# An antibody Fv against a mobilization protein

The starting design is an antibody Fv that lies across a largely helical surface of a mobilization protein from Pseudomonadota, possibly just one domain of that protein. Nothing here has been measured: every structure and every effect is a prediction.

Target: MATLEQQLAELEQKTARLKDKIKKQDTAEKVVIGGMMLAYARKNPNNAKRLLELMQTELREQDLKRVQRAVSELNLVVGNAELASIGNHQGGNYANT

Starting design: VH: EVKLLESGPGLVQPSQTLSLTCTVSGFSLTSYGVSWVRQPPGKGLEWIAAISLKGSTDYNSALKSRLSINRDTSKSQVFLKMNSLQTEDTAIYFCTRYRIGAPFEYWGPGTMVTVSS VL: DIQMTQSPPSLSASLGDKVTITCQASQDIYHNVAWYQQKPGKAPRQLIRYAQFLDLGTPSRFSGSGSGRDFSFSISNVASEDIASYYCLQTVGPSTFGAGTKLEIK

In silico complex, binder last:
Amino acid sequence: MATLEQQLAELEQKTARLKDKIKKQDTAEKVVIGGMMLAYARKNPNNAKRLLELMQTELREQDLKRVQRAVSELNLVVGNAELASIGNHQGGNYANT
Amino acid sequence: EVKLLESGPGLVQPSQTLSLTCTVSGFSLTSYGVSWVRQPPGKGLEWIAAISLKGSTDYNSALKSRLSINRDTSKSQVFLKMNSLQTEDTAIYFCTRYRIGAPFEYWGPGTMVTVSS
Amino acid sequence: DIQMTQSPPSLSASLGDKVTITCQASQDIYHNVAWYQQKPGKAPRQLIRYAQFLDLGTPSRFSGSGSGRDFSFSISNVASEDIASYYCLQTVGPSTFGAGTKLEIK
């Protein structure tokens, strides 16, 4: 029969492992949802514009600073669509020189 | 029509406090932030402070200890305060609006501030 | 803070020339560069945002390119109305301008 101290240690290890599994699942869901939102925004400039607006209004300033690569990519999606809509389909700066 | 207009004292003495107002129209301060940019005579542009559409403030690190920015969204006004003025603070002071997707696209005409004893 | 090293500080061109101005950021700023034209006694005017997109009303002889840390701005077929100072701006961190480039026409 394991000592009471050994039994307590086993329960503490089981609890720690379960907490870790819960955290990993929560993180995985966040990554999937985040990836979906970015893919959705890349496919449609209106969605990109809307996501940029939400990021600007809903993120904490420190978190907004951490996602500047995504901000840049989404602004390119919007900018390319705006260029096409004013009738200059010869986008790309190289092609116009 | 989007407009920004700076107002301020023109001439101030060293060690005094500068108070500038940017009055905006054609947009809401809850939809766009405002930055202050200055330009000493014959020199380049220097960003000095910003207040975001959420009211979050940011400052040029070299000037931060002397600067304060705030706003009154109901009056469409942004206020800049700079303490302990020196002659090197002589410049044209501009306000300009910004948001993600629209960095500094509209500017006021600027107001000259001369710091002289 | 992010430094923007702009060069050259001045240049002189003949009408019809092509000129190029560069900015180098002290760190990766992705595409977050805008370019400004400022005529004497006037507020700056934005010409280009996000490195490459011409603002509405910017003549097509203006162009921009680059990503990461290295950015270029060019004027093809320089005209007399292009006499101005030009500045790059980064907006990833606390905003910083390049030191500027004064363009003169011979």
């Amino acid at each position: 029969m394991a000592t009471l101290e050994q039994q307590l240690a086993e329960l503490e290890q089981k609890t720690a492992r379960l907490k870790d599994k819960i955290k990993k699942q929560d993180t995985a869901e966040k990554v999937v949802i985040g990836g979906m939102m970015l893919a959705y925004a890349r496919k449609n400039p209106n969605n990109a514009k809307r996501l940029l607006e939400l990021m600007q209004t809903e993120l904490r300033e420190q978190d907004l600073k951490r996602v500047q690569r995504a901000v840049s990519e989404l602004n390119l999606v919007v900018g390319n669509a705006e260029l096409a809509s004013i009738g200059n389909h010869q986008g790309g700066n190289y092609a116009n020189t | 029509e989007v407009k920004l207009l700076e107002s301020g004292p023109g001439l101030v003495q060293p060690s005094q406090t500068l108070s500038l107002t940017c009055t905006v129209s054609g947009f809401s301060l809850t939809s766009y932030g405002v930055s202050w940019v200055r330009q000493p005579p014959g020199k380049g542009l220097e960003w000095i402070a910003a207040i975001s559409l959420k009211g979050s403030t940011d400052y040029n690190s070299a000037l931060k200890s002397r600067l304060s920015i705030n706003r009154d969204t109901s009056k469409s006004q942004v206020f800049l305060k700079m303490n302990s003025l020196q002659t090197e603070d002589t410049a044209i002071y501009f306000c300009t609006r910004y948001r993600i997707g629209a960095p500094f696209e509209y500017w006021g005409p600027g107001t000259m501030v001369t710091v002289s004893s | 803070d992010i430094q923007m090293t702009q060069s050259p500080p001045s240049l002189s061109a003949s009408l019809g020339d092509k000129v190029t101005i560069t900015c180098q950021a002290s760190q990766d700023i992705y595409h977050n560069v805008a370019w400004y034209q400022q005529k004497p006694g006037k507020a700056p005017r934005q010409l280009i945002r996000y490195a490459q997109f011409l603002d509405l009303g910017t003549p097509s002889r203006f162009s921009g390119s680059g990503s990461g840390r290295d950015f270029s701005f060019s004027i093809s077929n320089v005209a007399s109305e292009d006499i101005a100072s030009y500045y790059c701006l980064q907006t990833v961190g606390p905003s910083t301008f390049g030191a500027g480039t004064k363009l003169e026409i011979k």

Heavy and light chain residues carry the prefixes H: and L: and are numbered sequentially along each chain. Target residues have no prefix.

In CDR-H3, H:Ile100 rests against Leu52, Gln56 and Leu64, and its backbone hydrogen-bonds to Gln56. In CDR-H2, H:Leu53 also touches Gln56, while H:Lys54 bonds to the backbone of Thr57 and Leu59.

The light chain follows a helical stretch. L:Tyr30 covers Gln68, Arg69 and Ser72, with L:Val92 also against Gln68. L:His31 hydrogen-bonds to Ser72 and L:Tyr50 to Asn75. L:Phe53 lies over Leu76, Gly79 and Asn80, and the framework residue L:Arg49 forms a salt bridge with Glu82.

Each step mutates the parent sequence, meaning the best design so far.

## Step 1: H:I100L/L:Y30D

With H:I100L/L:Y30D, predicted binding is essentially unchanged. The Fv adopts a different pose, in which H:Leu100 keeps Leu64, leaves Leu52 and Gln56, and bonds through its backbone to Asn75. L:Asp30 makes no lasting contact where the tyrosine ring covered the helix. The lost contacts do not explain the even result, and the parent sequence stays.

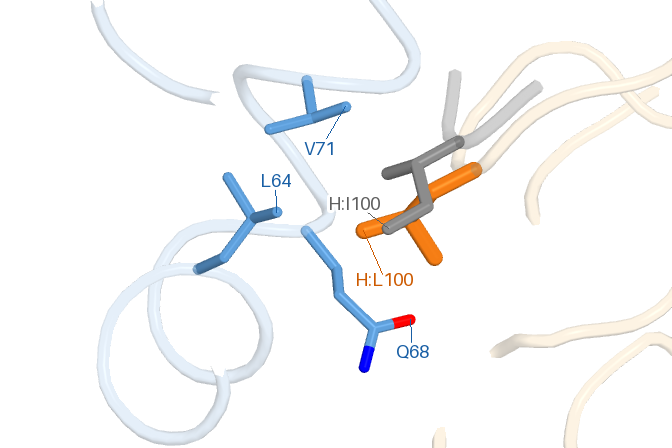
H:I100L near Leu64, Gln68 and Val71, with the old binder laid onto the new pose; the old side chain is gray, the new one orange and the target's residues blue. These views use one predicted model apiece and draw its polar contacts as dashes; only those that persist from model to model count as bonds in the text.

## Step 2: L:H31K/L:Q52V

L:H31K/L:Q52V is predicted to impair binding and is dropped. The variant cannot be placed reliably, so only the old contacts guide us. L:His31 bonded to Ser72 and leaned on Leu76, whereas L:Gln52 merely grazed Asn80. A flexible lysine may be a poor substitute for that compact ring, though neither mutation is tested alone.

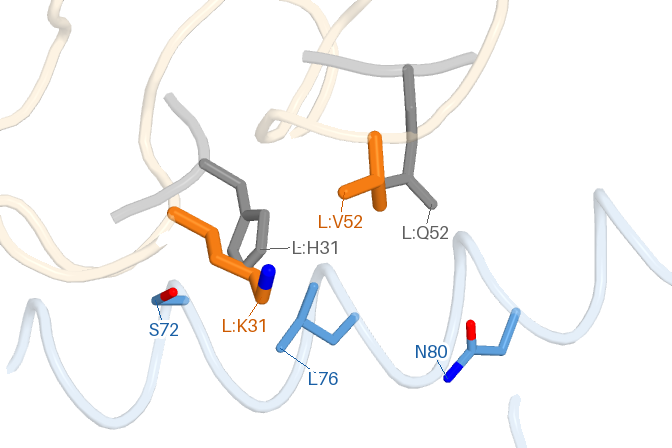
L:H31K/L:Q52V with Ser72, Leu76 and Asn80.

## Step 3: L:Y30G/L:F53W

The L:Y30G/L:F53W variant is less likely to bind, by the model. Its pose is uncertain. Glycine removes the ring over Gln68, Arg69 and Ser72, while tryptophan may be too large for the spot by Leu76 and Gly79 that phenylalanine occupied. Neither is kept.

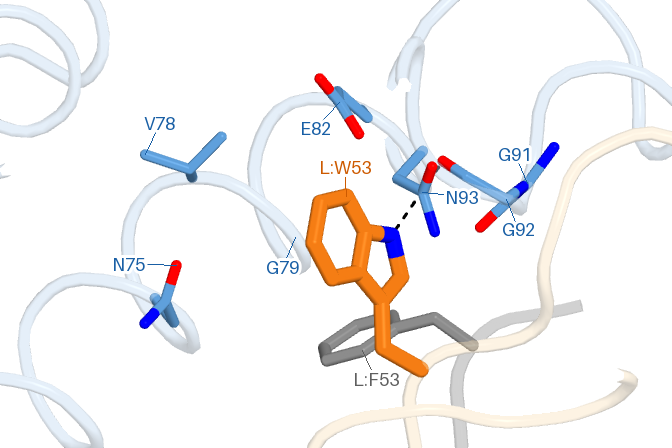
L:F53W with Asn75, Val78, Gly79 and Glu82.

## Step 4: H:K54N/H:S56K/H:G101S

Predicted binding is reduced by H:K54N/H:S56K/H:G101S, so the parent sequence stands. No dependable pose emerges. H:Ser56 and H:Gly101 only brushed Glu61 and Asn75, respectively, but H:Lys54 reached the backbone of Thr57 and Leu59. The shorter asparagine plausibly cannot span that gap.

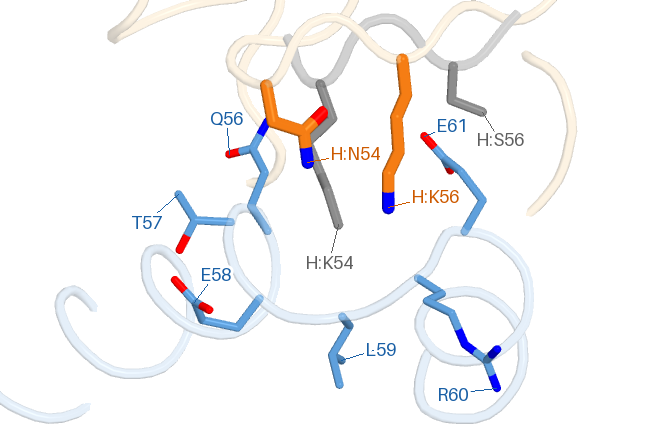
H:K54N/H:S56K beside the target segment from Gln56 to Glu61.

## Step 5: H:I100M/L:Y30E/L:R49V

H:I100M/L:Y30E/L:R49V is predicted to impair binding severely and is discarded. The model finds no convincing placement. The mutations alter the hydrophobic contact with Leu52 and Leu64, remove the ring over Gln68 and Arg69, and take away the charge that paired with Glu82. Their shares of the damage cannot be separated.

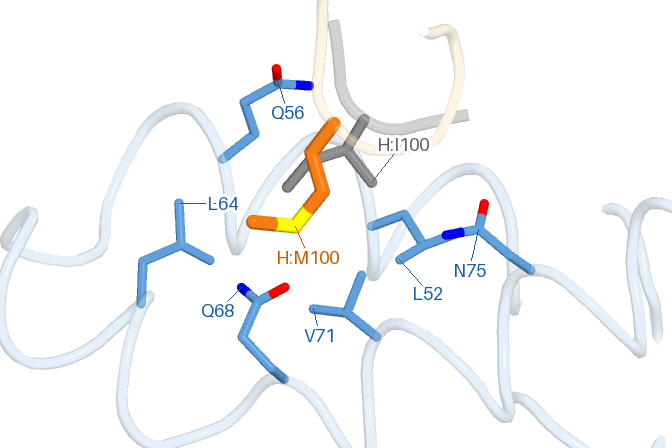
H:I100M among Leu52, Gln56, Leu64 and Val71, with the variant laid onto the earlier design's pose.

## Step 6: L:Y30F/L:Y50L

L:Y30F/L:Y50L leaves the Fv less likely to bind, by the model, and is not retained. The pose is again unresolved. Phenylalanine preserves the ring at position 30, but leucine at 50 has neither the flat face nor the hydroxyl that tyrosine offered Asn75. That makes L:Y50L the likelier cause, though only by inference.

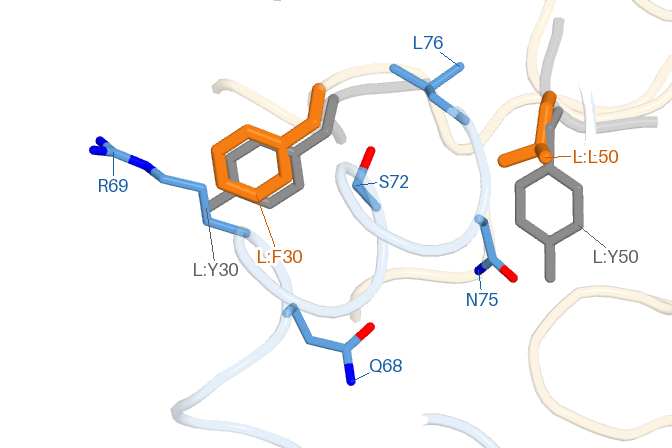
L:Y30F/L:Y50L with Gln68, Arg69, Ser72, Asn75 and Leu76.

## Step 7: H:K54R/H:G101R

With H:K54R/H:G101R, predicted binding is improved, and this becomes the parent sequence. Where glycine only skimmed Asn75, H:Arg101 lies along Lys49 and Leu52, forms a salt bridge with Glu82 and bonds to the Asn96 backbone. Arginine's aliphatic stem and charged tip seem to suit this mixed surface, despite the nearby positive charge of Lys49.

H:Arg54 keeps the backbone bond to Thr57 but not the one to Leu59. The pose shifts, bringing H:Leu53 against Thr57 and letting L:Asn32 bond to Gln68. The new contacts point toward position 101, but the credit belongs to the pair.

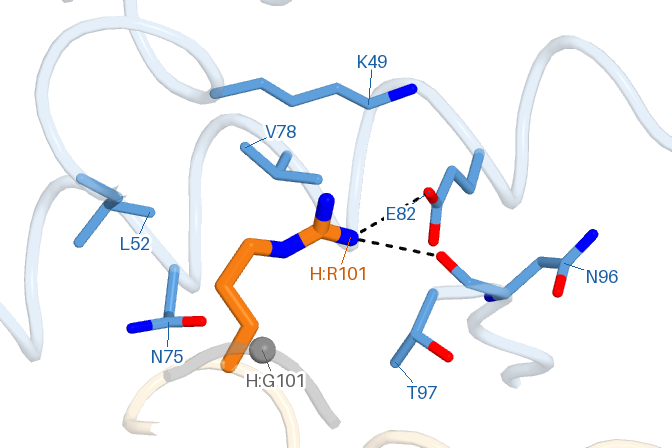
H:G101R with Lys49, Leu52, Glu82 and Asn96.

## Step 8: L:N32L/L:G93Y

L:N32L/L:G93Y leaves predicted binding about where it was. L:Leu32 trades the hydrogen bond to Gln68 for nonpolar contact with Gln68 and Ser72, and L:Tyr93 reaches Lys65, which glycine did not. Elsewhere, H:Arg54 bonds to the Leu59 backbone, but H:Ile100 loses Leu64 and L:Val92 loses Gln68. Gains and losses appear to cancel, and the parent sequence is kept.

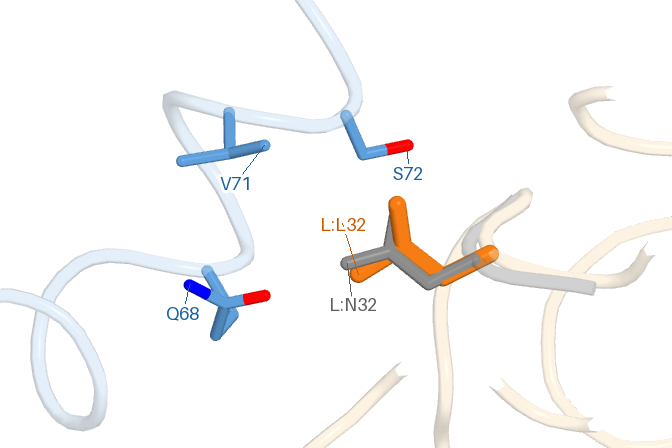
L:N32L with Gln68, Val71 and Ser72.

## Step 9: L:R49Y/L:V92K/L:G93E

The L:R49Y/L:V92K/L:G93E variant is far less likely to bind, by the model, and is set aside. It has no trustworthy pose. L:Val92 sat against Gln68, and a lysine there could be repelled by Lys65 and Arg69. L:Gly93 had no stable contact, and L:Arg49 by now only grazes Ala95 and Thr97, so the old contacts hardly account for so large a loss.

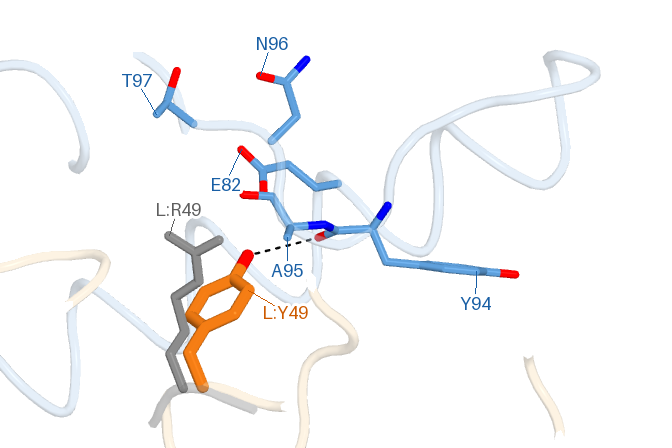
L:R49Y with Glu82 and the segment from Tyr94 to Thr97.

## Step 10: H:S56D/H:Y98W

H:S56D/H:Y98W is predicted to improve binding, and both mutations are carried forward. Serine scarcely reached Glu61, whereas H:Asp56 sits against it and hydrogen-bonds to its backbone. An acid beside an acid looks unpromising, but a carboxylate is a good acceptor for a backbone amide. H:Trp98 turns tyrosine's glancing contact with Gln56 into a firm one, presumably through its larger ring.

H:Arg54 also settles against Leu59, while H:Ile100 loses Leu64 and H:Asp58 comes close to the like-charged Glu61. Either mutation could be driving the gain.

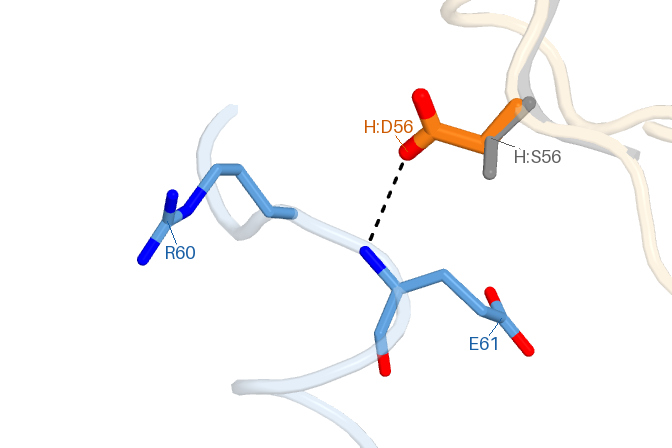
H:S56D with Arg60 and Glu61.

## Step 11: H:I100L/L:T91S

The modelled interface deteriorates with H:I100L/L:T91S, which is rejected. H:Leu100 keeps Gln56 and Val71 but exchanges Leu52 for Leu64, while H:Arg54 slips off Leu59 and H:Trp98 off Gln56. L:Ser91, like the threonine, only brushes Gln68. Leucine came at no net cost in step 1, so any penalty from its different branching may depend on the pose and its neighbors.

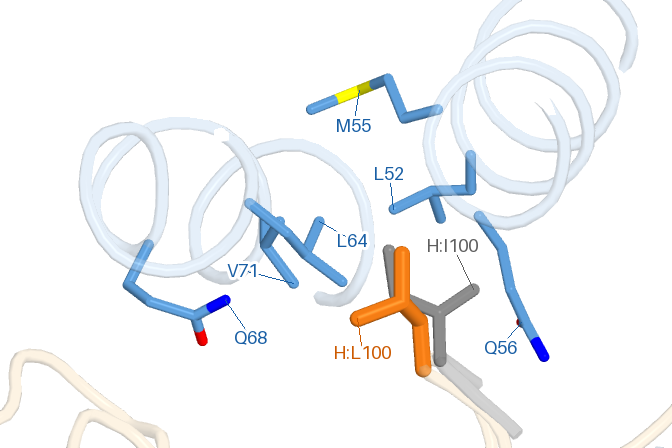
H:I100L with Leu52, Gln56, Leu64 and Val71.

## Step 12: H:R101Y/L:L54Y

Predicted binding is reduced with H:R101Y/L:L54Y, and the parent sequence remains. H:Tyr101 still lies along Lys49 and Leu52 and adds a hydrogen bond to Glu53, but it cannot form the salt bridge with Glu82. L:Tyr54 gives up leucine's contact with Tyr94, although L:Leu56 picks up Ile86. The lost charge pair may outweigh the relief from repulsion by Lys49.

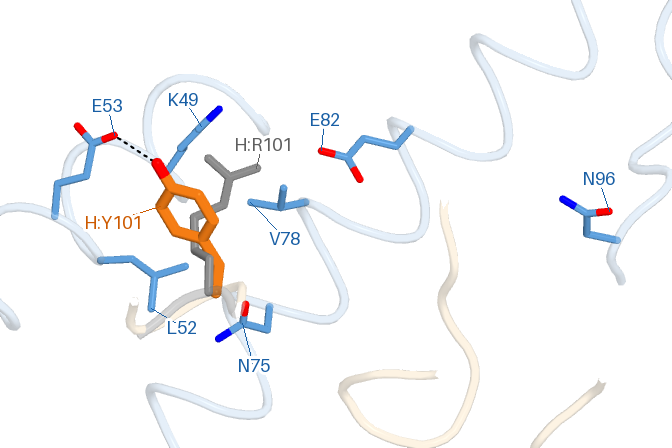
H:R101Y with Lys49, Leu52, Glu53 and Glu82.

## Step 13: H:R54L/L:N32Q

H:R54L/L:N32Q makes the Fv less likely to bind, by the model, and is not kept. L:Gln32 reproduces asparagine's bond to Gln68 and its contact with Ser72. H:Leu54, however, loses the bond to the Thr57 backbone and only skims Thr57, Leu59 and Arg60. Together with step 4, this suggests that position 54 needs a long hydrogen-bond donor.

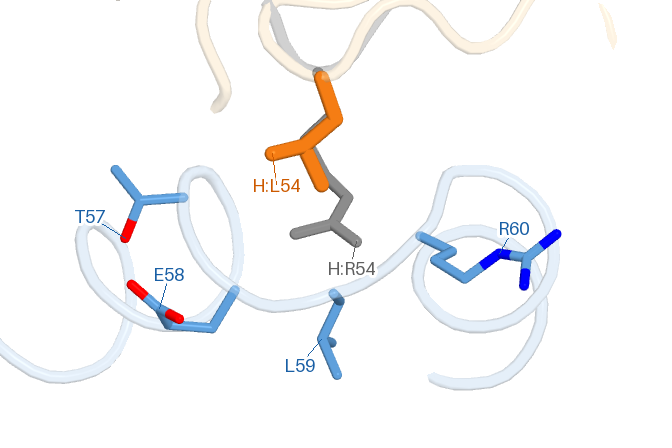
H:R54L with Thr57, Leu59 and Arg60.

## Step 14: H:R101Y/H:E105N/L:N32A

With H:R101Y/H:E105N/L:N32A, the modelled interface deteriorates sharply, and the variant is dropped. H:Tyr101 again exchanges Glu82 for Glu53. L:Ala32 lets go of Gln68 and Ser72, and H:Asn105 loses a faint contact with Thr97. Contacts from H:Arg54 to Leu59, H:Trp98 to Gln56 and L:Leu54 to Tyr94 also disappear.

L:Arg49 takes over Glu82, apparently without compensating. The fall is steeper than in step 12, perhaps because alanine, unlike leucine or glutamine, is too short to reach the helix from position 32.

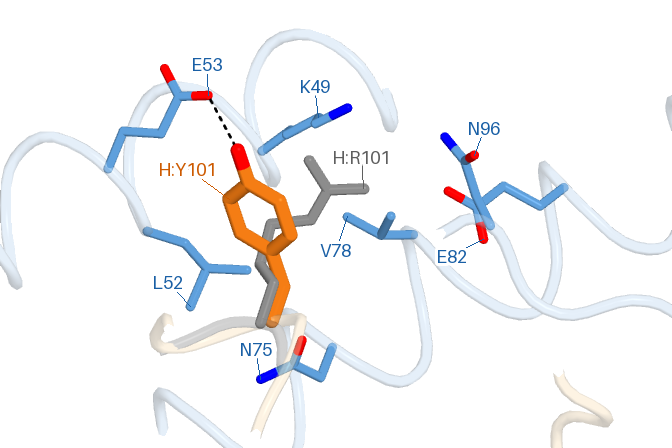
H:R101Y with Lys49, Leu52, Glu53 and Glu82.

## Step 15: H:S31K/H:R99S/H:P103L

The H:S31K/H:R99S/H:P103L variant is more likely to bind, by the model, and becomes the parent sequence. The mutated residues' own contacts do not explain this. H:Lys31 loses the backbone bond that serine made to Gln56, H:Ser99 only grazes Gln56, as arginine did, and position 103 stays clear of the target.

However, H:Ile100 regains Leu64 and adds a backbone bond to Asn75, while H:Trp98 loses Gln56 and L:Leu54 loses Tyr94. Replacing the flanking arginine and proline may let CDR-H3 seat its isoleucine better.

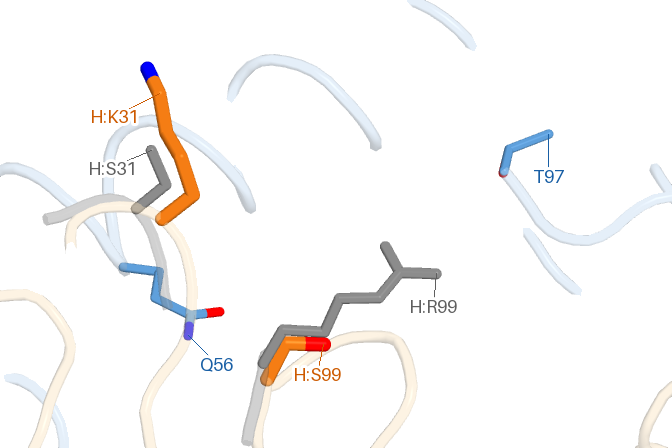
H:R99S/H:S31K with Gln56 and Thr97.

## The resulting design

The best design is the one from step 15. It carries H:S31K/H:K54R/H:S56D/H:Y98W/H:R99S/H:G101R/H:P103L, with the light chain unaltered. Predicted binding is greatly improved over the start, although the modelled interface is only moderately certain.

Final design: VH: EVKLLESGPGLVQPSQTLSLTCTVSGFSLTKYGVSWVRQPPGKGLEWIAAISLRGDTDYNSALKSRLSINRDTSKSQVFLKMNSLQTEDTAIYFCTRWSIRALFEYWGPGTMVTVSS VL: DIQMTQSPPSLSASLGDKVTITCQASQDIYHNVAWYQQKPGKAPRQLIRYAQFLDLGTPSRFSGSGSGRDFSFSISNVASEDIASYYCLQTVGPSTFGAGTKLEIK

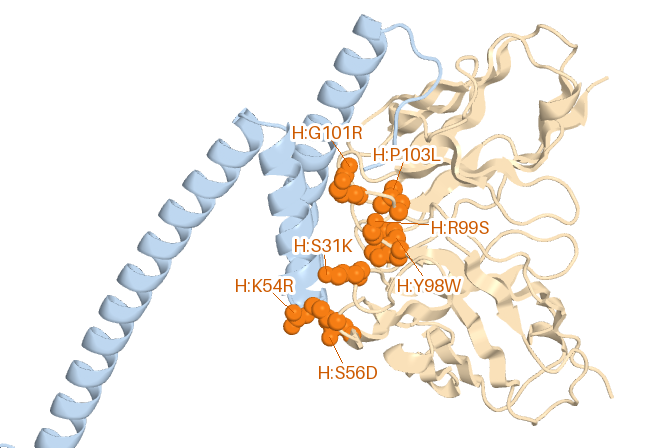
The whole final complex, with the target pale blue, the binder pale orange and the side chains that differ from the start as orange spheres.

## What this target wants

The predictions favor a branched hydrophobic residue at H:100, preferably isoleucine, set among Leu52, Gln56, Leu64 and Val71, with its backbone bonded to Gln56 and Asn75. Beside it, they favor arginine at H:101, long enough to lie along Leu52 and charged to pair with Glu82.

Around Thr57 to Glu61, the favored partners bond to the target's backbone: a long donor such as arginine at H:54 and an acceptor such as aspartate at H:56. H:Leu53 covers Gln56 and Thr57, and H:Asp58 pairs with Lys65.

Along the helix from Gln68 to Leu83, the predictions favor keeping the original light chain. L:Tyr30, L:Phe53 and L:Val92 provide close packing, while L:His31, L:Asn32 and L:Tyr50 hydrogen-bond to Gln68, Ser72 and Asn75.

They argue against short or nonpolar residues at H:54, tyrosine at H:101, alanine at L:32, and replacing the light chain's contacting rings or L:Arg49. Every mutation was made alongside others, so these preferences remain inferences from combinations.